# A minibinder for an immunity protein 40 domain

The binder covers a surface made mostly of β-strands and their adjoining loops, where acidic side chains lie among aromatic and aliphatic ones and several backbone groups are open to hydrogen bonding. This surface belongs to an immunity protein 40 domain-containing protein from Moraxellaceae. The 86-residue binder meets it with several strands and a C-terminal loop.

Target sequence: MSQILEFYSRLGESLKNNGINEKALPISETNTILDIYLSNHFLVLGGDIYVKKINGSFELFYADWFYEGDNIEDSITKAKKYLRQFGRKDLYVSFVVK

Starting binder: MITATYDKKTDILTITIEVDGKTYEIEIDLSKEEILKITDPASVKVRFSVLGPLAKAYVKVKGKRFRVILDLDTGKINARERPKLQ

The predicted pose of the binder on its target:
Amino acid sequence: MSQILEFYSRLGESLKNNGINEKALPISETNTILDIYLSNHFLVLGGDIYVKKINGSFELFYADWFYEGDNIEDSITKAKKYLRQFGRKDLYVSFVVK
Amino acid sequence: MITATYDKKTDILTITIEVDGKTYEIEIDLSKEEILKITDPASVKVRFSVLGPLAKAYVKVKGKRFRVILDLDTGKINARERPKLQ
Repeated sequence: MSQILEFYSRLGESLKNNGINEKALPISETNTILDIYLSNHFLVLGGDIYVKKINGSFELFYADWFYEGDNIEDSITKAKKYLRQFGRKDLYVSFVVK
Repeated sequence: MITATYDKKTDILTITIEVDGKTYEIEIDLSKEEILKITDPASVKVRFSVLGPLAKAYVKVKGKRFRVILDLDTGKINARERPKLQ
């Protein structure tokens, strides 16, 4: 059982109502999942940020990032640096990893 | 404007973007995880990944940013230009 899958099962919220078969994580949990990605040797290519509306639906937020390098540790550092600028509790992140 | 198609028999994802009257085509072999074709590659940046049931591509062209998400189990594609700060 992947540590990643367990984390998403516990804390993730489904994007299926947006037609996407994945979960997004609260932005407050992104440092933790990024540490897990690093430990599992994932390259983080970027991510999408969503706003959870009052009715529970998700809408793409105007901010995103796109990592153009190929260094795993650097990709994690860059993602953490980008995401820490956001303090809103209604923001969620889905990552693109490989 | 962005559209995308997926050919399950060849595992090729084709992304077509029109910006300012010019059409850009990107072809990605998802099984080999290779980019096969990019129209005007000096103008286009593409990163993609295939993980689990999802193939995702991020594309930048002419200052515009696009996202494509393909569900490999259903064949459903979500392709759109990313929102901008108003």

All structures here are computed, and every gain or loss in binding is a prediction, not a measurement. Each step makes one or more substitutions in the parent sequence, meaning the best binder so far, and is compared with that parent.

## The strands facing the acidic side chains

What does K45Y/R65N/R67F do to the starting binder? The modelled interaction gets far weaker. In the parent, binder Lys45, Arg65 and Arg67 form salt bridges with target Glu68, Asp64 and Asp48, respectively, and Arg67 also hydrogen-bonds to target Tyr50. The variant cannot be placed reliably on the target. Loss of charge pairing is a likely cause, though no single substitution can be blamed.

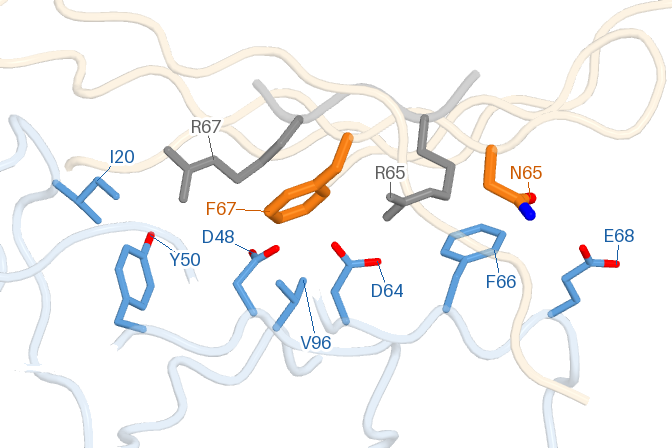
R67F and R65N near target Asp48, Tyr50 and Asp64, with old side chains gray, new ones orange and target residues blue. Here and below, any dashes link polar atoms that lie close in one sampled model; a bond that most other predictions lack is treated as absent in the text.

How does R47M/K60V/P83L fare? It ranks worse. Binder Arg47 lies against target Phe66 and Glu68, hydrogen-bonds to the target backbone from Tyr67 to Gly69, and pairs with Asp70. Methionine keeps only the packing, since its side chain has neither charge nor hydrogen-bond donors. Binder Val60 still meets target Phe66, while Leu83 keeps proline's contact with target Tyr62 but loses Leu60. Either loss could contribute.

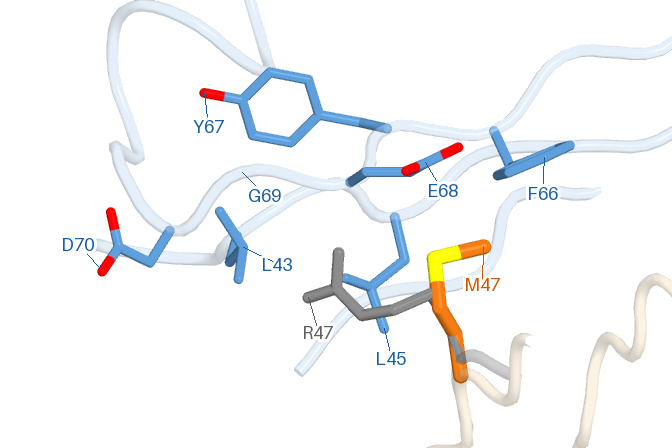
R47M beside target Phe66, Tyr67, Glu68, Gly69 and Asp70.

What follows from R47Y/Y58F/L85P? The modelled interaction weakens. Binder Tyr47 rests on target Phe66 and Glu68 without arginine's polar contacts. Binder Phe58 stays against target Phe66 and Val96 and adds Gly46, but lacks the hydroxyl that bonded to Asp48. In the binder's tail, Pro85 only grazes target Tyr62, where leucine sat closely. These effects cannot be separated.

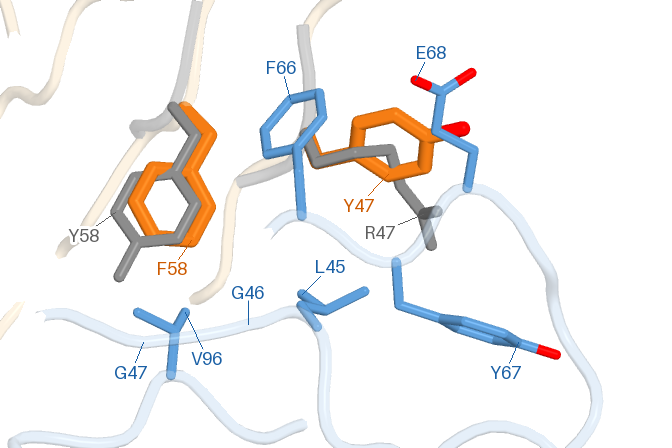
Y58F and R47Y with target Gly46, Phe66, Glu68 and Val96.

## The binder's loops and the edge of the site

What happens with G52F, in a binder loop? It ranks better and becomes the parent sequence. Neither glycine nor phenylalanine holds a steady contact with the target here. Elsewhere, binder Arg82 gains a hydrogen bond to the backbone of target Phe61. Replacing a flexible glycine may restrain the loop, but the contacts offer no direct explanation.

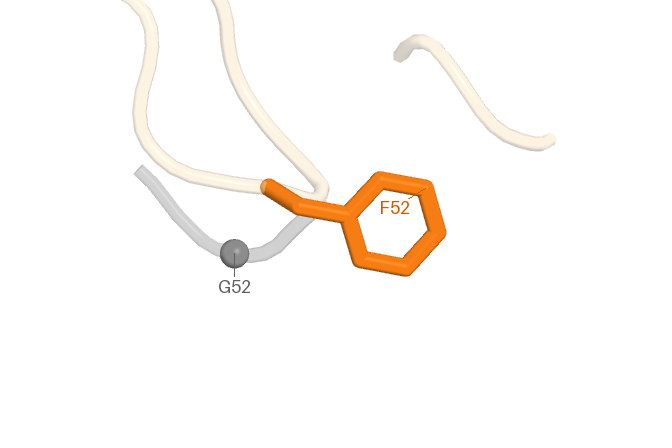
G52F, with no target residue near enough to be drawn.

Does K84S, in the C-terminal loop, change the ranking? It stays about level, and the substitution is not kept. Lysine and serine both merely brush target Tyr62, so little seems to depend on this side chain. The bond from binder Arg82 to target Phe61 disappears without evident cost, which argues against it as the source of the previous gain.

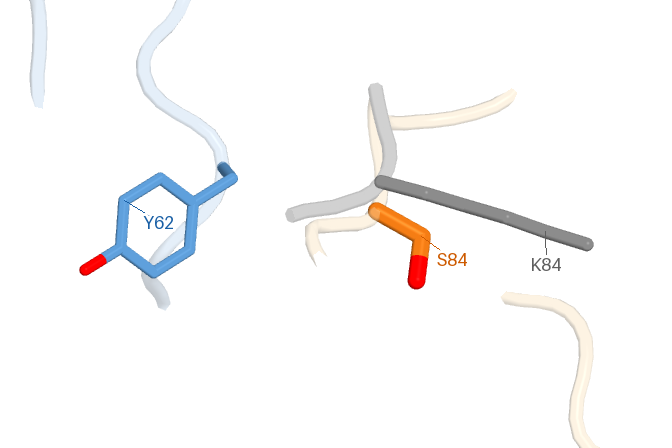
K84S next to target Tyr62.

What is the effect of L54Y? The design ranks far worse. Binder Leu54 sits on a strand and nestles against Asn21 and Glu22 in a target loop. With tyrosine there, no dependable arrangement of the complex emerges. The larger, rigid ring may not fit the space that leucine occupies.

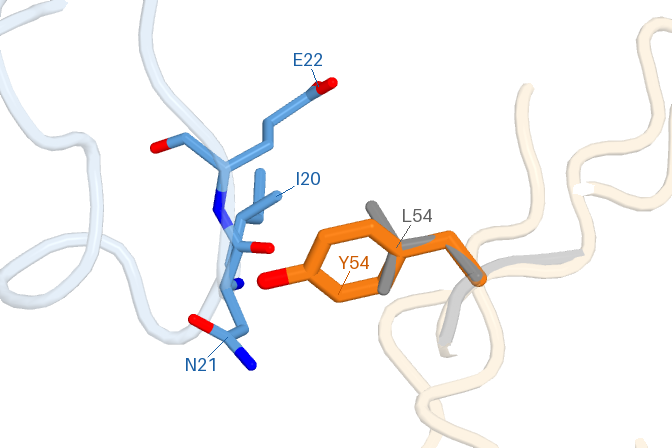
L54Y, laid onto the parent's pose, near target Ile20, Asn21 and Glu22.

## Around target Phe66, Asp48 and Asp64

How does the binder respond to K45M/R47L/V59W? Its modelled interaction becomes much weaker. Hydrophobic side chains can supply neither the salt bridge from binder Lys45 to target Glu68 nor the bonds from binder Arg47 to the backbone of target Tyr67 and Glu68. Binder Val59 has no lasting target contact, but a bulky tryptophan could disturb the binder's own fold. The variant's placement is too uncertain to distinguish these explanations.

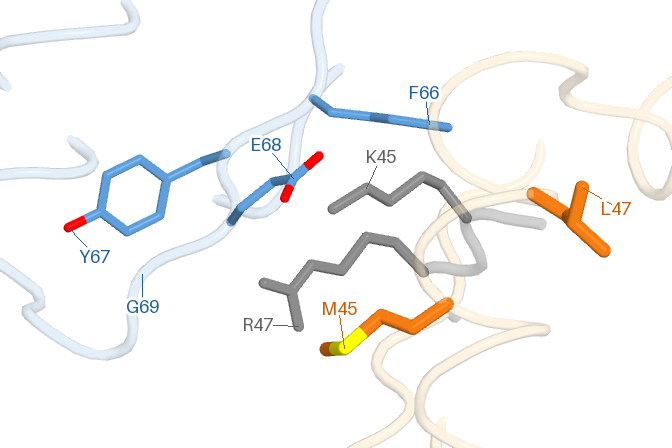
R47L and K45M, superimposed on the parent's pose, near target Phe66, Tyr67 and Glu68.

Where does K45R/R67Q/R82L rank? It falls far below the parent. Binder Arg67 and Arg82 both pair with target Asp48, and Arg82 also reaches target Asp64 and the backbone of Phe61 and Ala63. The step preserves the charge at binder position 45 but removes both of these arginines, and no trustworthy complex is predicted. Leaving the aspartates short of positive partners is a plausible cause.

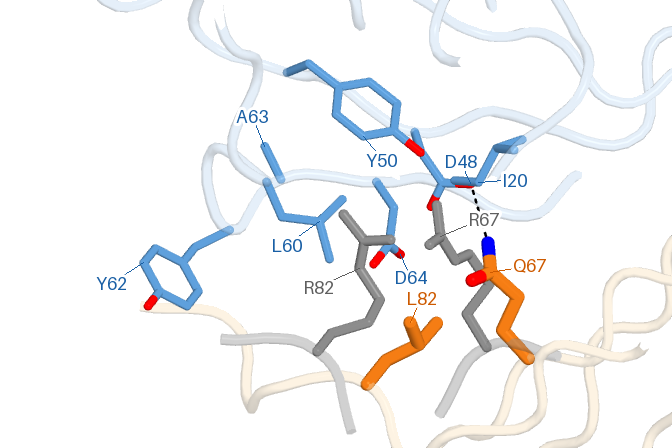
R82L and R67Q with target Asp48, Tyr50, Leu60 and Asp64.

What comes of K60M/R65N/R67S? The modelled interaction gets weaker. Binder Met60 leans on target Phe66 as lysine did. Binder Asn65 and Ser67, shorter and neutral, scarcely reach target Asp64 and Asp48, so the arginines' salt bridges and hydrogen bonds are gone. These losses probably outweigh the gains elsewhere, which include a salt bridge from binder Arg47 to target Asp70.

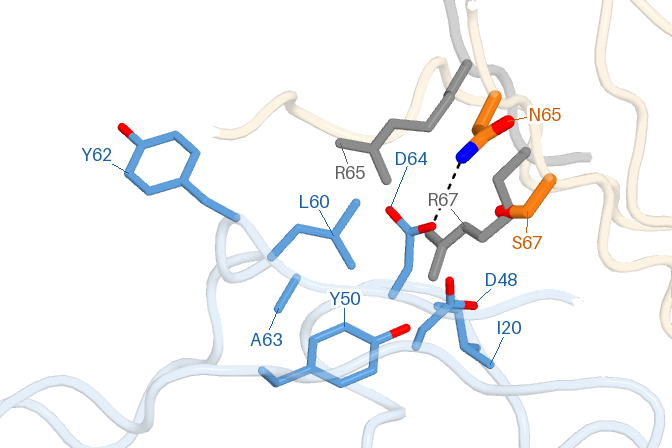
R67S and R65N near target Asp48, Tyr50, Tyr62 and Asp64.

How does R47A/Y58F/I69V compare with the parent? It ranks worse. Binder Ala47 touches target Leu45 and Phe66 but cannot make arginine's bonds to the target backbone. Binder Phe58 gives up target Asp48 and picks up Gly46 and Gly47, while the shortened binder Val69 nearly loses target Ile20. Each substitution removes something, so the cost cannot be assigned to one.

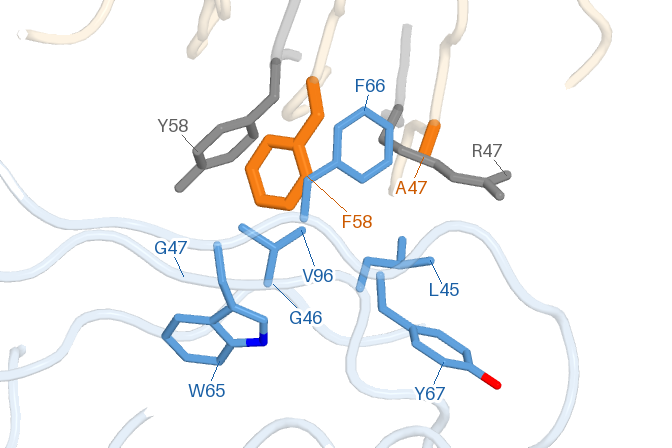
Y58F and R47A among target Leu45, Gly46, Gly47, Phe66 and Val96.

What does K60L do alone? The modelled interaction is essentially unchanged, and the parent stays. Binder Lys60 lies against target Phe66, whereas leucine finds no steady partner. The bond from binder Ser49 to the backbone of target Val97 also drops out. The lysine's contact therefore appears to contribute little.

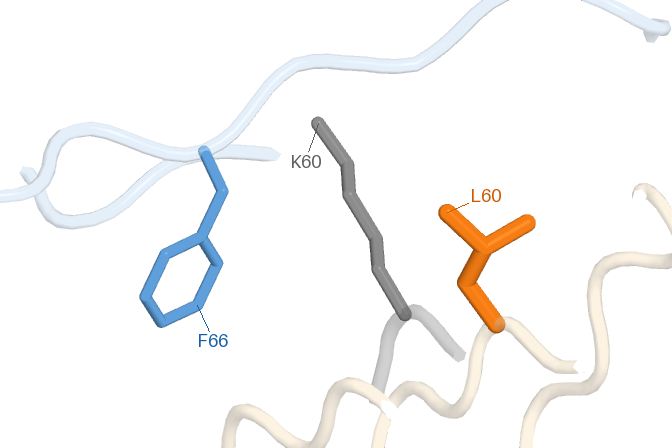
K60L beside target Phe66.

What about K45R/Y58F/R82L? It ranks about the same and is not carried forward. Binder Arg45 maintains the salt bridge to target Glu68, but binder Phe58 retains only target Phe66, and Leu82 forfeits the arginine's salt bridges and hydrogen bonds. New contacts may compensate: binder Arg47, Lys56 and Asp71 engage target Asp70, Ser94 and Asn21, respectively. The earlier K45R/R67Q/R82L shares two of these substitutions, which points to R67Q as a likely source of its large drop, although Y58F also differs.

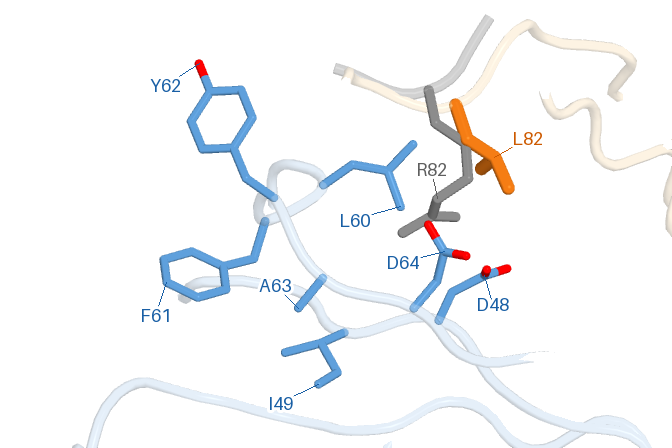
R82L with target Asp48, Leu60, Phe61 and Asp64.

How does S49L/I69V/R82V turn out? The ranking is far worse. In the parent, binder Ser49 hydrogen-bonds to the backbone of target Val97, Ile69 contacts target Ile20, and Arg82 pairs with target Asp48 and Asp64. The variant has no reliable docked structure. Since the previous step tolerates losing Arg82, crowding by leucine at binder position 49 is a reasonable suspicion, but either valine could also matter.

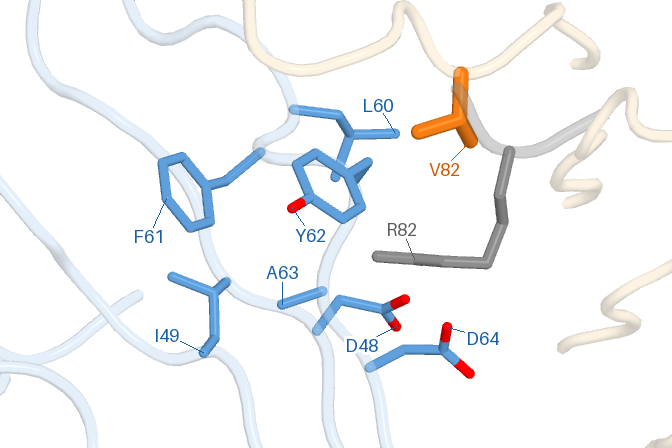
R82V near target Asp48, Leu60, Ala63 and Asp64.

## The target's Glu22 loop and the neighboring strands

What does the isomer swap L54I do? It makes the modelled interaction far weaker. Binder Ile54 keeps target Asn21 but loses Glu22, and binder Arg65 and Arg82 lose bonds to the backbone of target Tyr62 and Phe61. Isoleucine is the same size as leucine but branches closer to the main chain. Together with L54Y, this suggests that the position is sensitive to shape and that hydrophobicity is not enough.

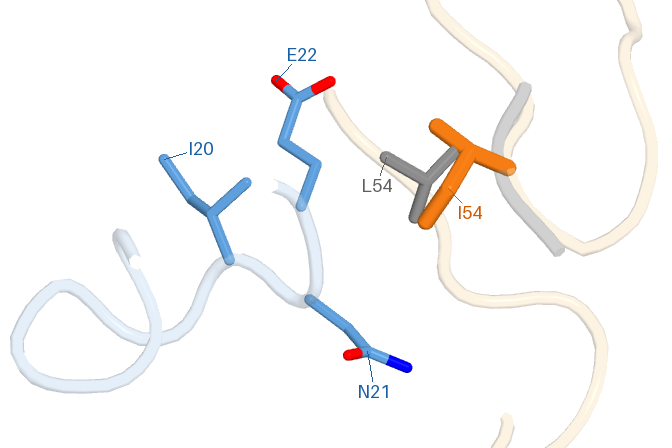
L54I beside target Ile20, Asn21 and Glu22.

How does R67H fare by itself? It ranks worse. Binder His67 still hydrogen-bonds to target Asp48, but arginine's salt bridge is lost, along with its bond to target Tyr50 and its packing against Leu60. Histidine is shorter and mostly uncharged at neutral pH. This step isolates position 67, and a need for both reach and charge would also fit the earlier variants carrying phenylalanine, glutamine or serine there.

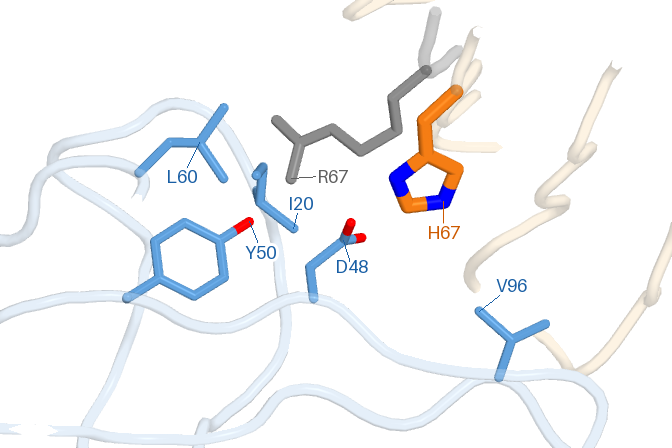
R67H with target Asp48, Tyr50 and Leu60.

What results from K56H/R82K/L85I? The modelled interaction weakens sharply. Binder Lys56 pairs with target Glu22 and bonds to the backbone of Phe95; histidine stays against target Val96, but offers Glu22 only a hydrogen bond and misses Phe95. Binder Lys82 preserves the salt bridges to target Asp48 and Asp64 without arginine's backbone bonds, and binder Ile85 slips away from target Tyr62. Several modest losses may be adding up.

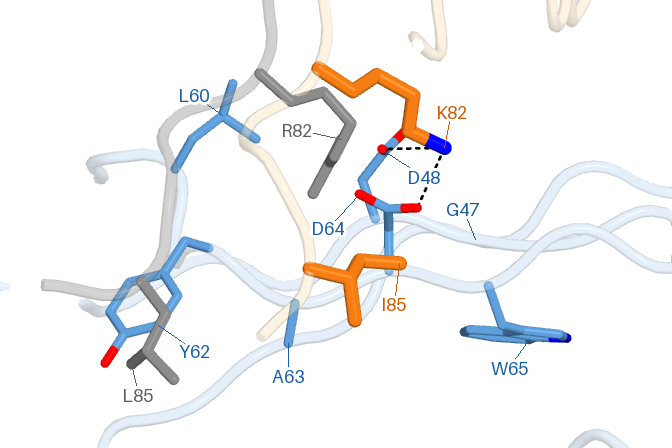
R82K and L85I near target Asp48, Tyr62 and Asp64.

## Across the target's sheet, from Leu60 to Val96

Where does R47K/R80W/R82F land? It ranks worse than the parent. Binder Lys47 keeps the bond to the backbone of target Glu68 but not Tyr67, perhaps because an amine cannot span acceptors as arginine's broad guanidinium group can. Binder Trp80 maintains contact with target Leu60, and Phe82 rests on target Asp64 with no salt bridge. Binder Tyr58 also loses target Asp48 and Val96, so the cause may be spread across the site.

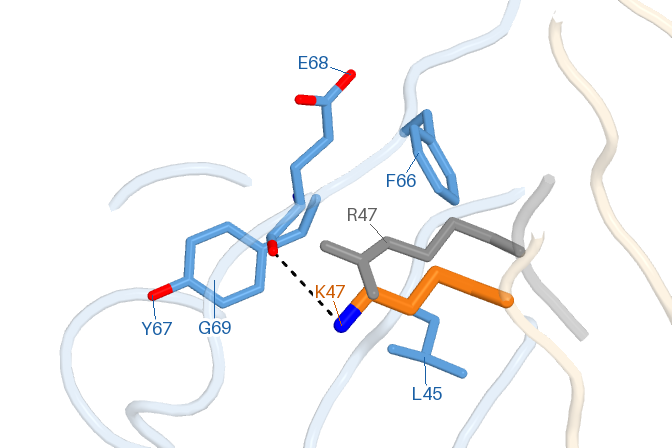
R47K beside target Leu45, Phe66, Tyr67 and Glu68.

What does V19A/Y58L/R80E bring? The modelled interaction gets far stronger, and this variant becomes the parent sequence. Binder Leu58 gives up tyrosine's hydrogen bond to target Asp48 and sits against Gly46, Phe66 and Val96, a nonpolar patch that may suit a compact aliphatic side chain. Binder Glu80 largely leaves target Leu60, and position 19 has no steady target contact before or after. Meanwhile binder Lys45, Arg47 and Ser49 gain contacts with target Phe66, Asp70 and Lys98, respectively. The strands may seat better, but some of these contacts also appear in lower-ranked variants, and none of the substitutions is tested alone.

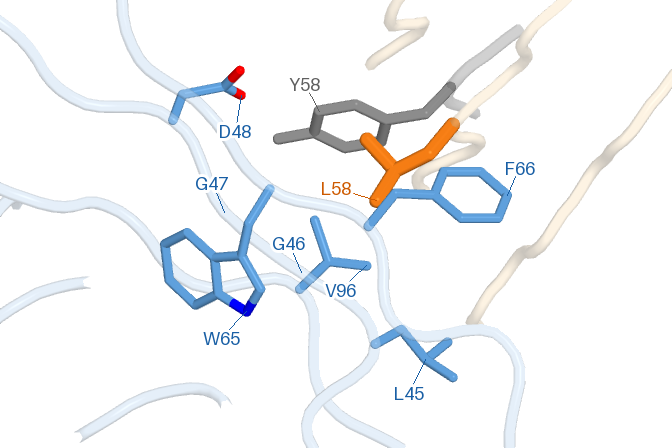
Y58L among target Gly46, Asp48, Phe66 and Val96.

How does F48Y/K56I/E80D affect this parent? It ranks far worse. Binder Ile56 retains target Val96 but cannot make lysine's polar contacts with Glu22 and Phe95. Binder positions 48 and 80 only skim the target before and after. The binder shifts, bringing its Val50 against target Val97 and Lys98, while its Arg47 loses bonds to target Glu68, Gly69 and Asp70. Losing Lys56 may start this movement, though the step does not isolate it.

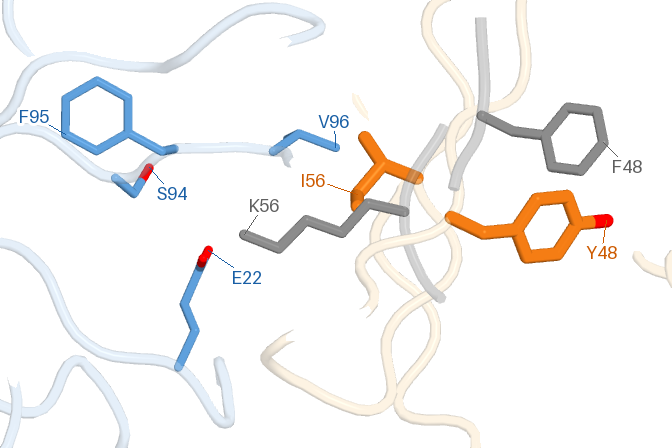
K56I and F48Y with target Glu22, Phe95 and Val96.

## The interface as a whole

The best design is V19A/G52F/Y58L/R80E. It ranks far better than the starting binder, and its interface is predicted with confidence.

Final binder: MITATYDKKTDILTITIEADGKTYEIEIDLSKEEILKITDPASVKVRFSVLFPLAKALVKVKGKRFRVILDLDTGKINAEERPKLQ

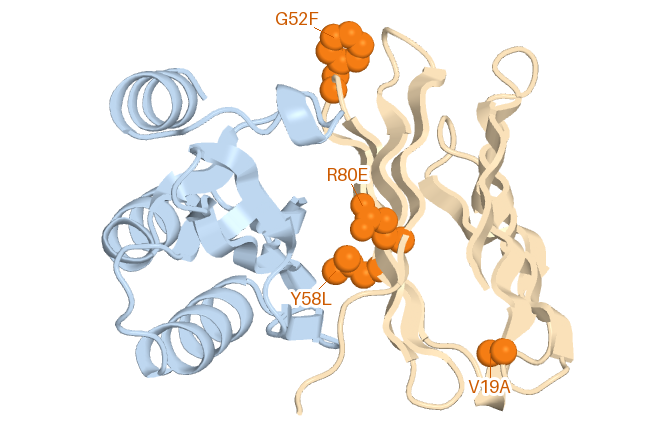
The final complex, with the target pale blue, the binder pale orange and side chains that differ from the start as orange spheres.

The predictions favor long, positive side chains that reach the target's carboxylates and nearby hydrogen-bonding groups. The clearest case is binder Arg67, facing target Asp48 and Tyr50. Binder Arg47, along target Tyr67 to Asp70, and binder Lys56, between target Glu22 and Phe95, also look important: every variant replacing them ranks lower, though always with other substitutions present. Binder Lys45, Arg65 and Arg82 add further salt bridges with less certain contributions, and Arg82 is dispensable in one combination.

Among nonpolar positions, the predictions favor leucine at binder position 54, against target Asn21 and Glu22, and phenylalanine over glycine in the loop at 52. Binder Leu58, over target Gly46, Phe66 and Val96, is favored as part of a set with binder Ala19 and Glu80. Binder positions 60 and 84 each accept a substitution with little effect.

The changes to avoid, on this computed evidence, are shortening or neutralizing binder Arg47, Lys56 and Arg67, stripping several salt bridges at once, and reshaping binder Leu54, even to a residue as similar as isoleucine.